Scientist: The target is a DUF7716 domain-containing protein from an unclassified Acidovorax, with this sequence: MKNTVTFKQAIEDIEENEGWLYCNTTEKPDENSAAFFYKADLELSPAEEKETRDEFKKSGFQPYLTKEDIEDVIFNLEEQVENPTFNEKLKAIRYFHENDAFIEMDK

The starting design is an 88-residue minibinder: MSKSKEEIKEELERARRARKAFKAILKRLEELFEEAKGDEEKQKAVAAIAAFLYEAAKENYPELGLTESLVAEAGLILVEMEEEVEQQ

Where do the two meet?

Colleague: Binder helix 1 lays Lys9, Arg16, Arg19 and Lys23 along an acidic stretch of the target that includes Glu68, Asp69, Asp72 and Glu79. Helices 2 and 3 cover target Leu42 and Pro46, and helix 3 also reaches target Lys39, Glu49, Lys50 and Arg53. Every structure and outcome here is a computed prediction, and nothing has been measured.

Scientist: The starting design is our incumbent, then. How does a candidate with K58R, S69H and E73P compare?

Colleague: It is predicted to destabilize the complex greatly. In helix 2, Arg58 keeps the hydrogen bond to the backbone of target Leu42. In helix 3, His69 bonds to target Thr66, while Pro73 loses the salt bridge to target Arg53, and the whole binder shifts. Proline may distort the helix, but the three effects cannot be separated.

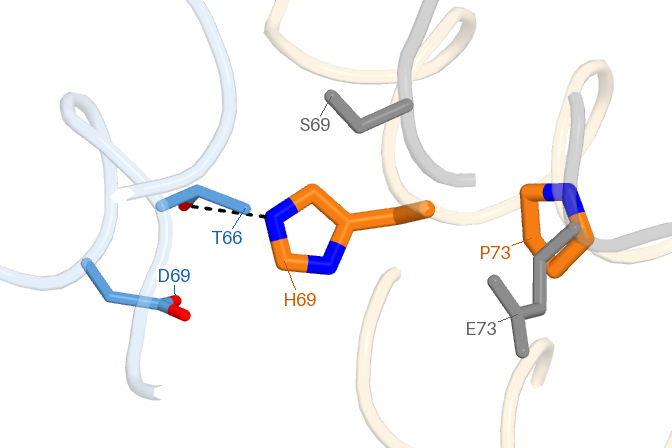
S69H and E73P near target Thr66 and Asp69, with the old binder laid onto the new pose, old side chains gray, new ones orange and target residues blue. Only one of the repeated predictions is pictured each time, with dashes for its possible hydrogen bonds; the text counts only contacts that most of the models share.

Scientist: What about E73A alone?

Colleague: That change is predicted to destabilize the complex. Alanine has no charge to pair with target Arg53. Binder Glu80 picks up a salt bridge to that arginine, apparently without making up the loss.

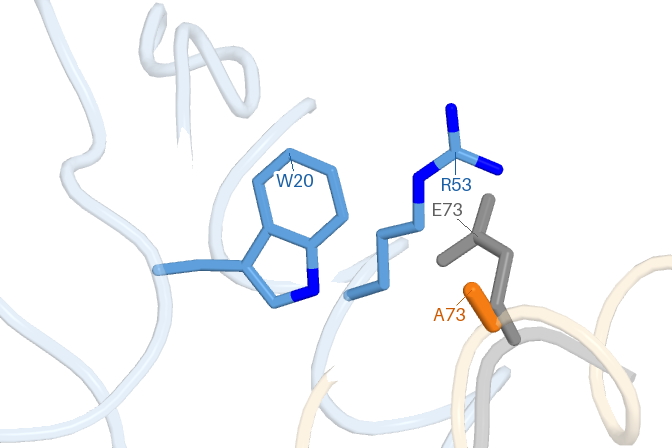
E73A beside target Trp20 and Arg53.

Scientist: And E73D?

Colleague: Destabilization is predicted here too. Aspartate keeps the salt bridge to target Arg53 and adds packing and a hydrogen bond with target Trp20, so the contacts alone don't explain it. Perhaps glutamate's extra carbon allows a better pairing geometry.

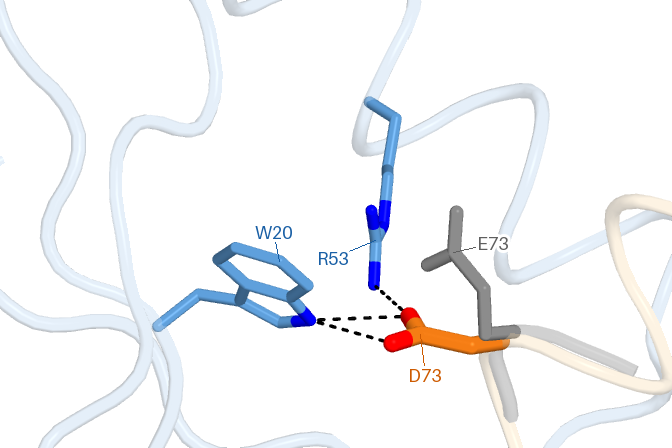
E73D with target Trp20 and Arg53.

Scientist: What does L76I do, a turn further along helix 3?

Colleague: It is predicted to stabilize the complex, and this candidate becomes the incumbent. Isoleucine lies against target Glu49, Lys50 and Arg53, just as leucine does, so no new partner accounts for the gain. Branching nearer the backbone may fit the hydrocarbon stems of those charged residues more snugly.

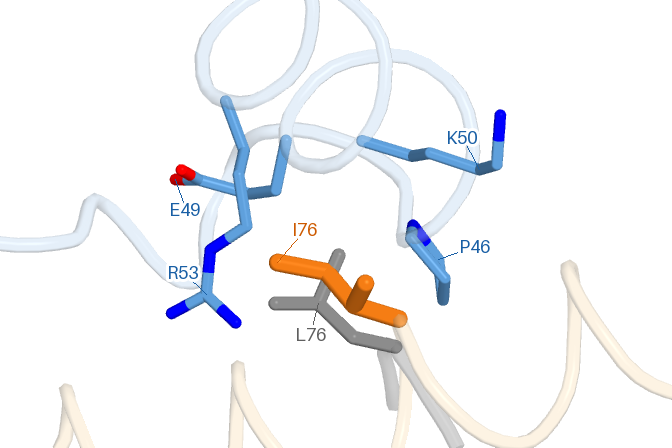
L76I among target Pro46, Glu49, Lys50 and Arg53.

Scientist: With Ile76 carried forward, how do K20N in helix 1 and S69Y and V79F in helix 3 fare?

Colleague: Together they are predicted to destabilize the complex severely. Tyr69 trades serine's hydrogen bond to the backbone of target Ala40 for contacts with target Trp20, Tyr22, Tyr38 and Arg53. Phe79 keeps target Pro46 but leaves Lys50 for Ala47, and binder position 20 stays peripheral. Meanwhile, binder Arg16 and Lys23 lose their partners, which suggests that accommodating the rings disturbs helix 1.

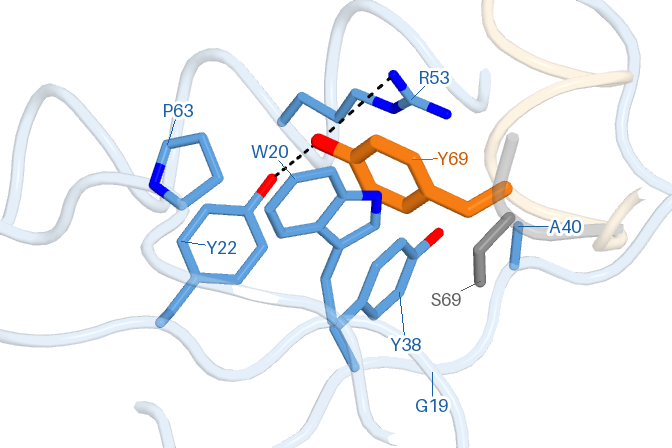
S69Y with target Trp20, Tyr22, Tyr38, Ala40 and Arg53.

Scientist: Suppose helix 3 takes E68D, A72G and E80Q.

Colleague: The prediction is a less stable complex. Binder Asp68 keeps target Leu42 and adds Lys39, Gln80 still rests on target Lys50, and Gly72, like alanine, only grazes the target. The contacts offer little explanation, though glycine's flexibility could weaken the helix.

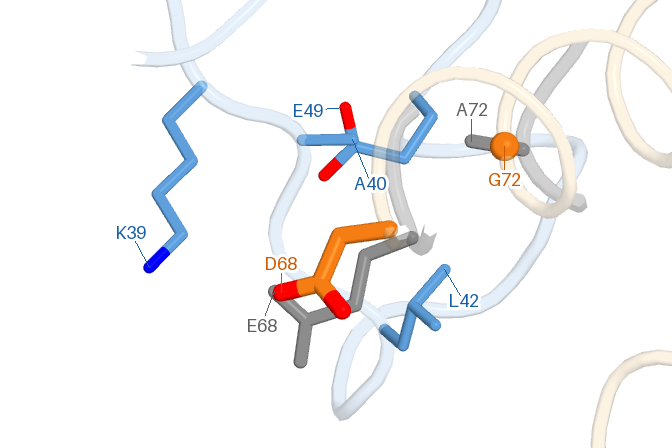
E68D and A72G near target Lys39, Ala40, Leu42 and Glu49.

Scientist: How does I76T compare with the incumbent?

Colleague: It is predicted to destabilize the complex sharply. Threonine keeps target Lys50 but loses Glu49 and Arg53. It branches like isoleucine but is shorter and polar, so this spot seems to need nonpolar bulk as well as shape.

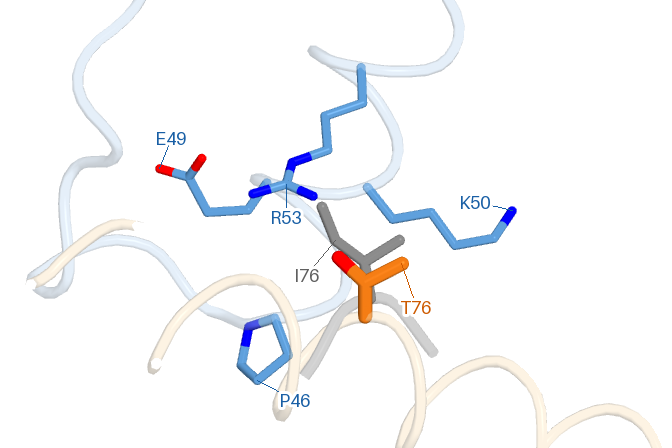
I76T among target Pro46, Glu49, Lys50 and Arg53.

Scientist: And I76E?

Colleague: Strong destabilization is predicted again. Glu76 forms salt bridges with target Arg53 and Lys57, but gives up packing on Glu49 and comes near the like-charged Asp54. Binder Glu73 also loses its own bridge to Arg53, and helix 1 contacts rearrange. The new charge pairs appear a poor substitute for nonpolar packing.

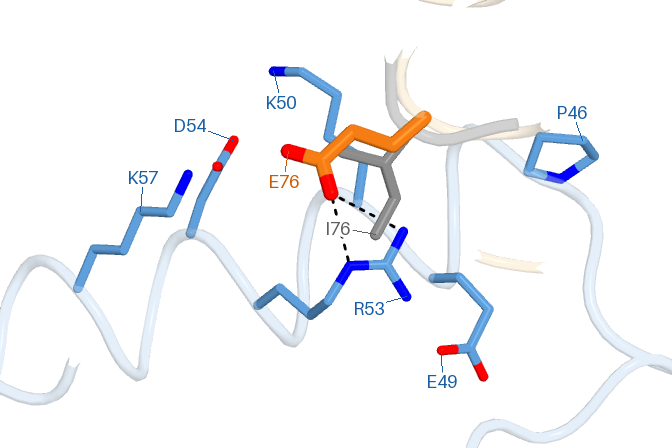
I76E with target Glu49, Lys50, Arg53, Asp54 and Lys57.

Scientist: Back at binder position 73, what comes of E73I?

Colleague: That candidate is predicted to destabilize the complex. Isoleucine leans on target Trp20 and Arg53 but cannot form the salt bridge. Binder Leu70 gains contact with Trp20, while binder Glu83 loses packing against target Lys50. Taken with alanine and aspartate, this suggests that both glutamate's charge and its length matter.

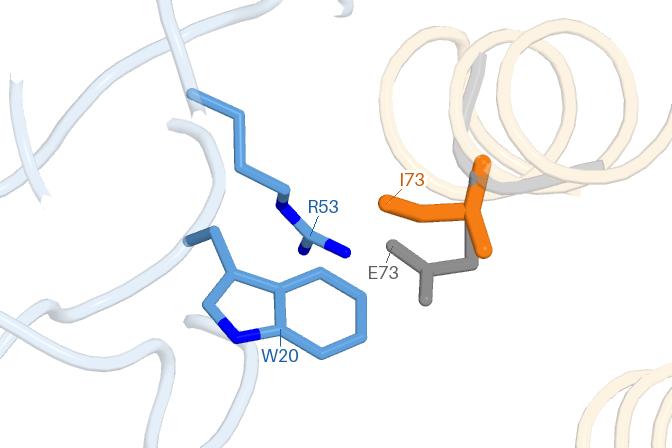
E73I beside target Trp20 and Arg53.

Scientist: What about Y54F in helix 2?

Colleague: Predicted stability is essentially unchanged, so the incumbent keeps tyrosine. Either ring sits against target Pro46, which implies that the hydroxyl contributes little.

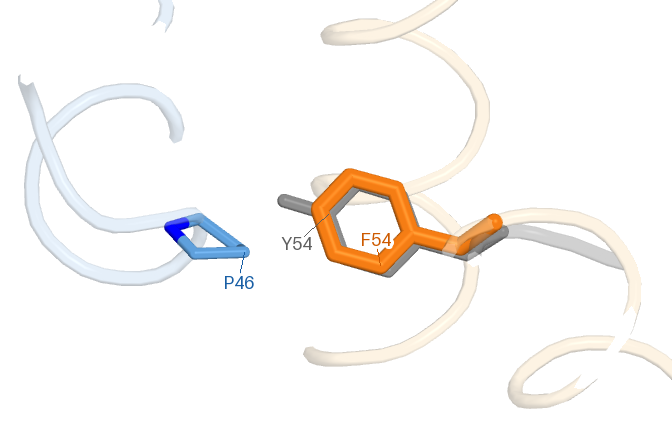
Y54F beside target Pro46.

Scientist: And V79W in helix 3?

Colleague: It is predicted to destabilize the complex markedly. Tryptophan retains target Pro46 and Lys50 and adds Ala47, but binder Tyr54 and Glu83 lose their packing on Pro46 and Lys50, respectively. Helix 1 also trades contacts. The large ring probably crowds out its neighbours.

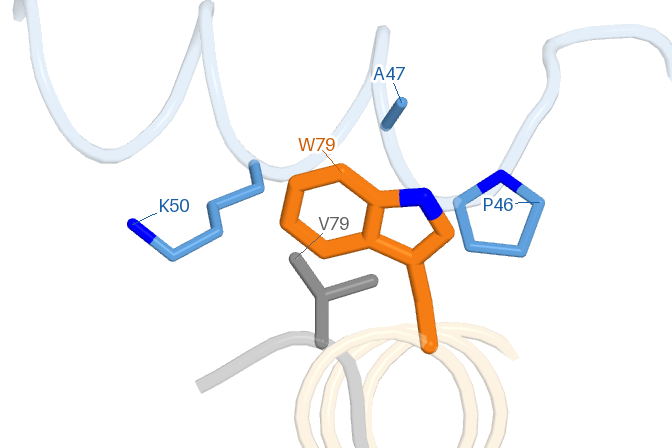
V79W with target Pro46, Ala47 and Lys50.

Scientist: Another candidate combines R16F and K20E in helix 1 with S69D. How does it fare?

Colleague: The combination is predicted to stabilize the complex, and all three changes enter the incumbent. Phe16 keeps arginine's contacts with target Asp72 and Phe102 and adds Phe96, placing a ring among rings. Binder Asp69 retains the bond to the backbone of target Ala40, nestles against Gly19, Trp20 and Lys39, and forms a salt bridge with that lysine. Binder Glu68 now packs against Lys39 too. Binder Glu20, however, sits near the target's own Asp69, a like charge, so not every change necessarily helps.

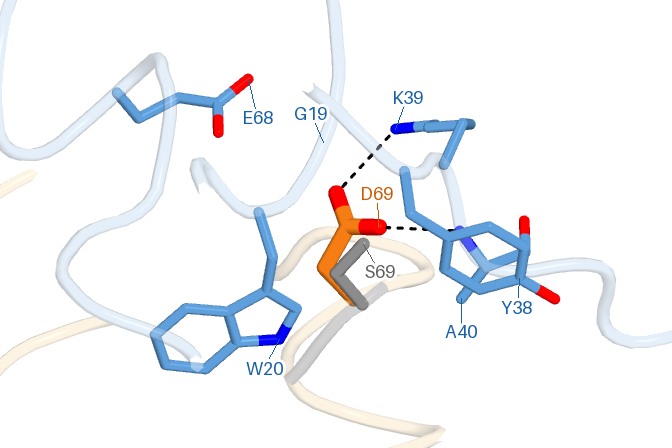
S69D with target Gly19, Trp20, Tyr38, Lys39, Ala40 and Glu68.

Scientist: From that incumbent, what do D69F, A72E and E73K do?

Colleague: They are predicted to destabilize the complex drastically. The binder cannot be placed reliably, so there are no new contacts to interpret. Removing the acids that pair with target Lys39 and Arg53 is a plausible cause, though Glu72 may contribute.

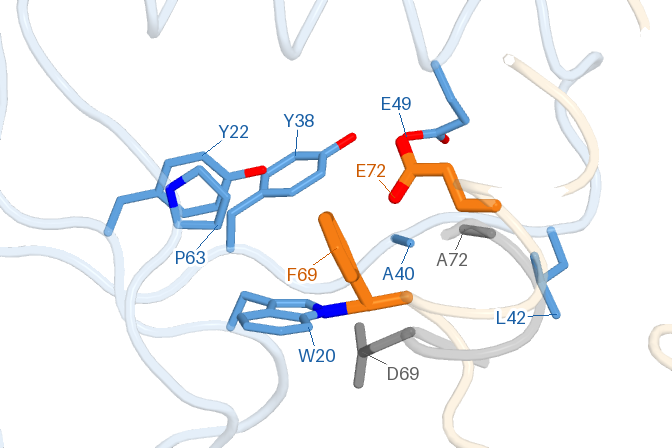
D69F and A72E with target Trp20, Tyr22, Tyr38, Leu42 and Glu49.

Scientist: What if D69S alone restores the original serine?

Colleague: The reversion is predicted to destabilize the complex. Serine only brushes the target here, without the Lys39 salt bridge or the Ala40 hydrogen bond, and binder Glu68 stops packing against Lys39. This isolates a benefit of binder Asp69, while leaving the roles of Phe16 and Glu20 unresolved.

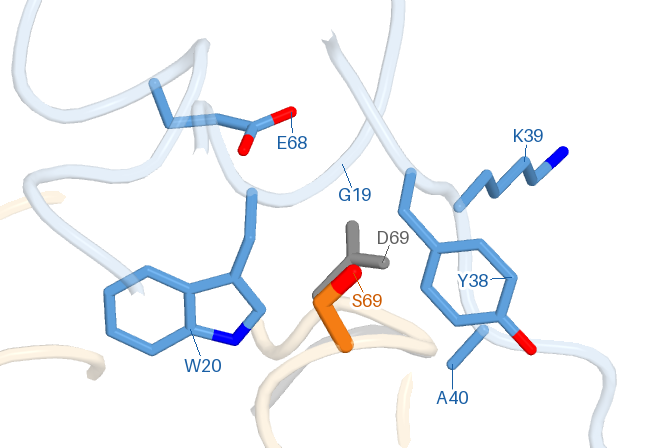
D69S near target Gly19, Trp20, Tyr38, Lys39 and Ala40.

Scientist: How about A72R, I76Q and E80D, all in helix 3?

Colleague: A far less stable complex is predicted, with no dependable binding arrangement. In the incumbent, Ile76 and Glu80 both rest on target Lys50. A polar residue at binder position 76 echoes the threonine and glutamate results, but a long arginine replacing Ala72 could also interfere.

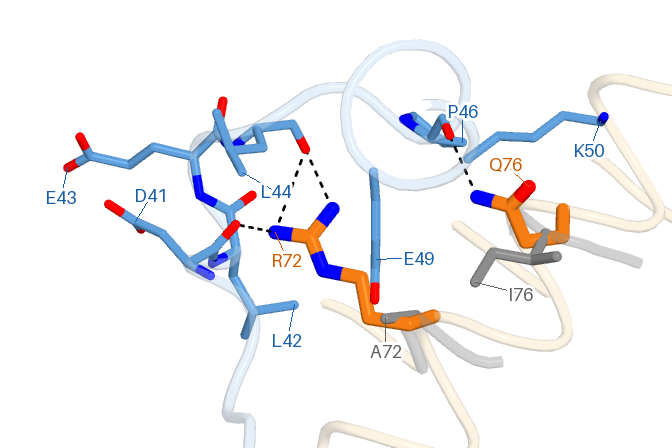
A72R and I76Q with target Leu42, Pro46, Glu49 and Lys50.

Scientist: And K23V in helix 1, with E80R and E83I in helix 3?

Colleague: This set is predicted to destabilize the complex heavily. Val23 loses the salt bridge to target Asp69, and Ile83 loses the one to target Lys50. Arg80 still touches Lys50 but brings positive charge near target Arg53. Each change seems to erode the charge match, and none can be singled out.

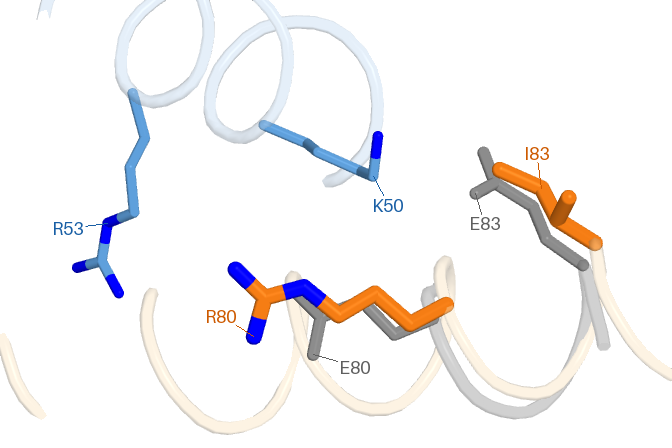
E80R and E83I beside target Lys50 and Arg53.

Scientist: What happens with E20A, D69S and E83D?

Colleague: They are predicted to destabilize the complex. Ala20 removes the like-charge encounter with target Asp69, but binder Ser69 gives up its hold on target Lys39 and Ala40, and the shorter Asp83 hardly reaches target Lys50. Any relief at binder position 20 appears to be outweighed.

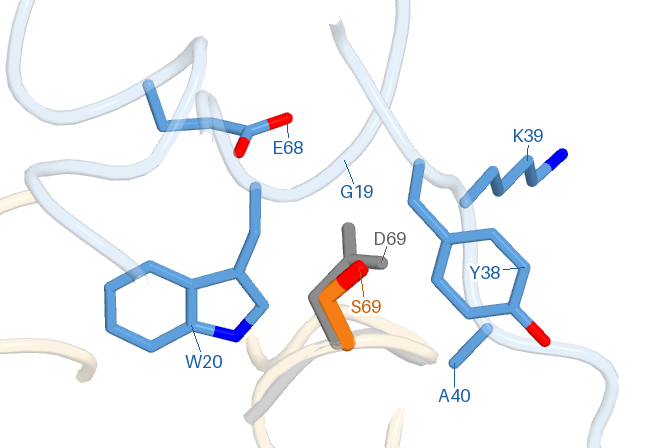
D69S with target Gly19, Trp20, Tyr38, Lys39, Ala40 and Glu68.

Scientist: And D69K by itself?

Colleague: It is predicted to destabilize the complex greatly, leaving the binder's placement uncertain. A long, positive side chain replaces the acid that pairs with target Lys39, so repulsion and crowding are both reasonable guesses.

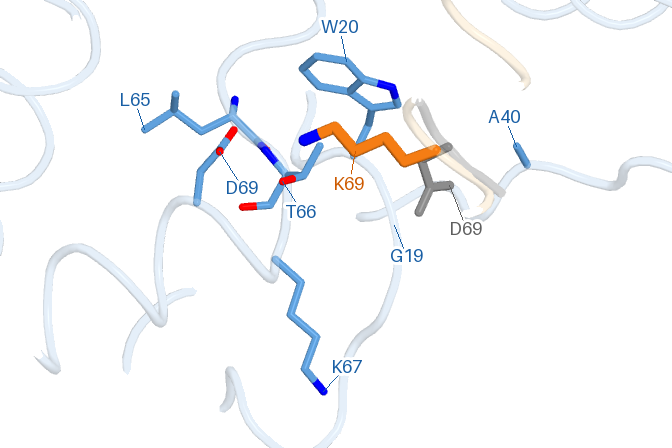
D69K, laid onto the earlier design's pose, with target Gly19, Trp20, Ala40, Thr66, Lys67 and Asp69.

Scientist: Which design comes out best overall?

Colleague: The incumbent carrying R16F, K20E, S69D and L76I. It is predicted to form a far more stable complex than the starting design, with a confidently modelled interface. Its sequence is: MSKSKEEIKEELERAFRAREAFKAILKRLEELFEEAKGDEEKQKAVAAIAAFLYEAAKENYPELGLTEDLVAEAGIILVEMEEEVEQQ

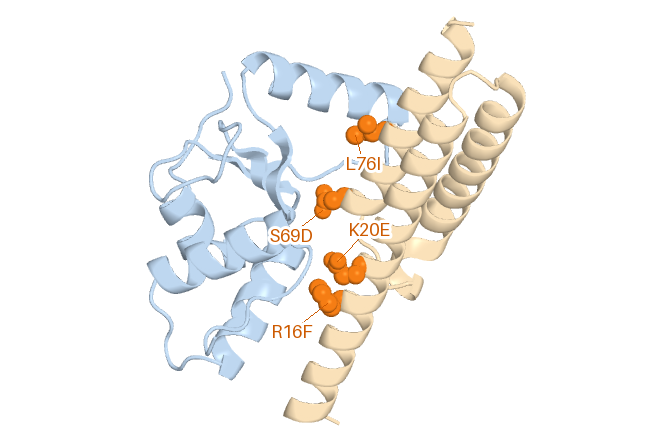
The whole final complex, with the target pale blue, the binder pale orange and side chains that differ from the start as orange spheres.

Scientist: So what does this target want from a binder?

Colleague: The predictions favor a helix 3 that combines well-placed acids with moderately sized nonpolar residues. The clearest preferences are aspartate at 69 for target Lys39, glutamate at 73 for target Arg53, and isoleucine at 76 against target Glu49, Lys50 and Arg53. Around target Pro46, they favor valine over tryptophan at binder position 79 and accept either tyrosine or phenylalanine at 54.

Other contacts have less direct support. Binder Phe16 meets target Phe96 and Phe102, while binder Lys9, Arg19 and Lys23 pair with target Glu79, Asp72 and Asp69. Binder Tyr61, Glu68 and Val71 cover target Leu42, and binder Glu80 and Glu83 meet target Lys50.

On the binder, the predictions argue against polar residues at 76, a very large ring at 79, positive charge at 69, and shortening or removing the acid at 73. They also favor judging the interface as a whole, since a side chain that gains partners can cost its neighbours theirs.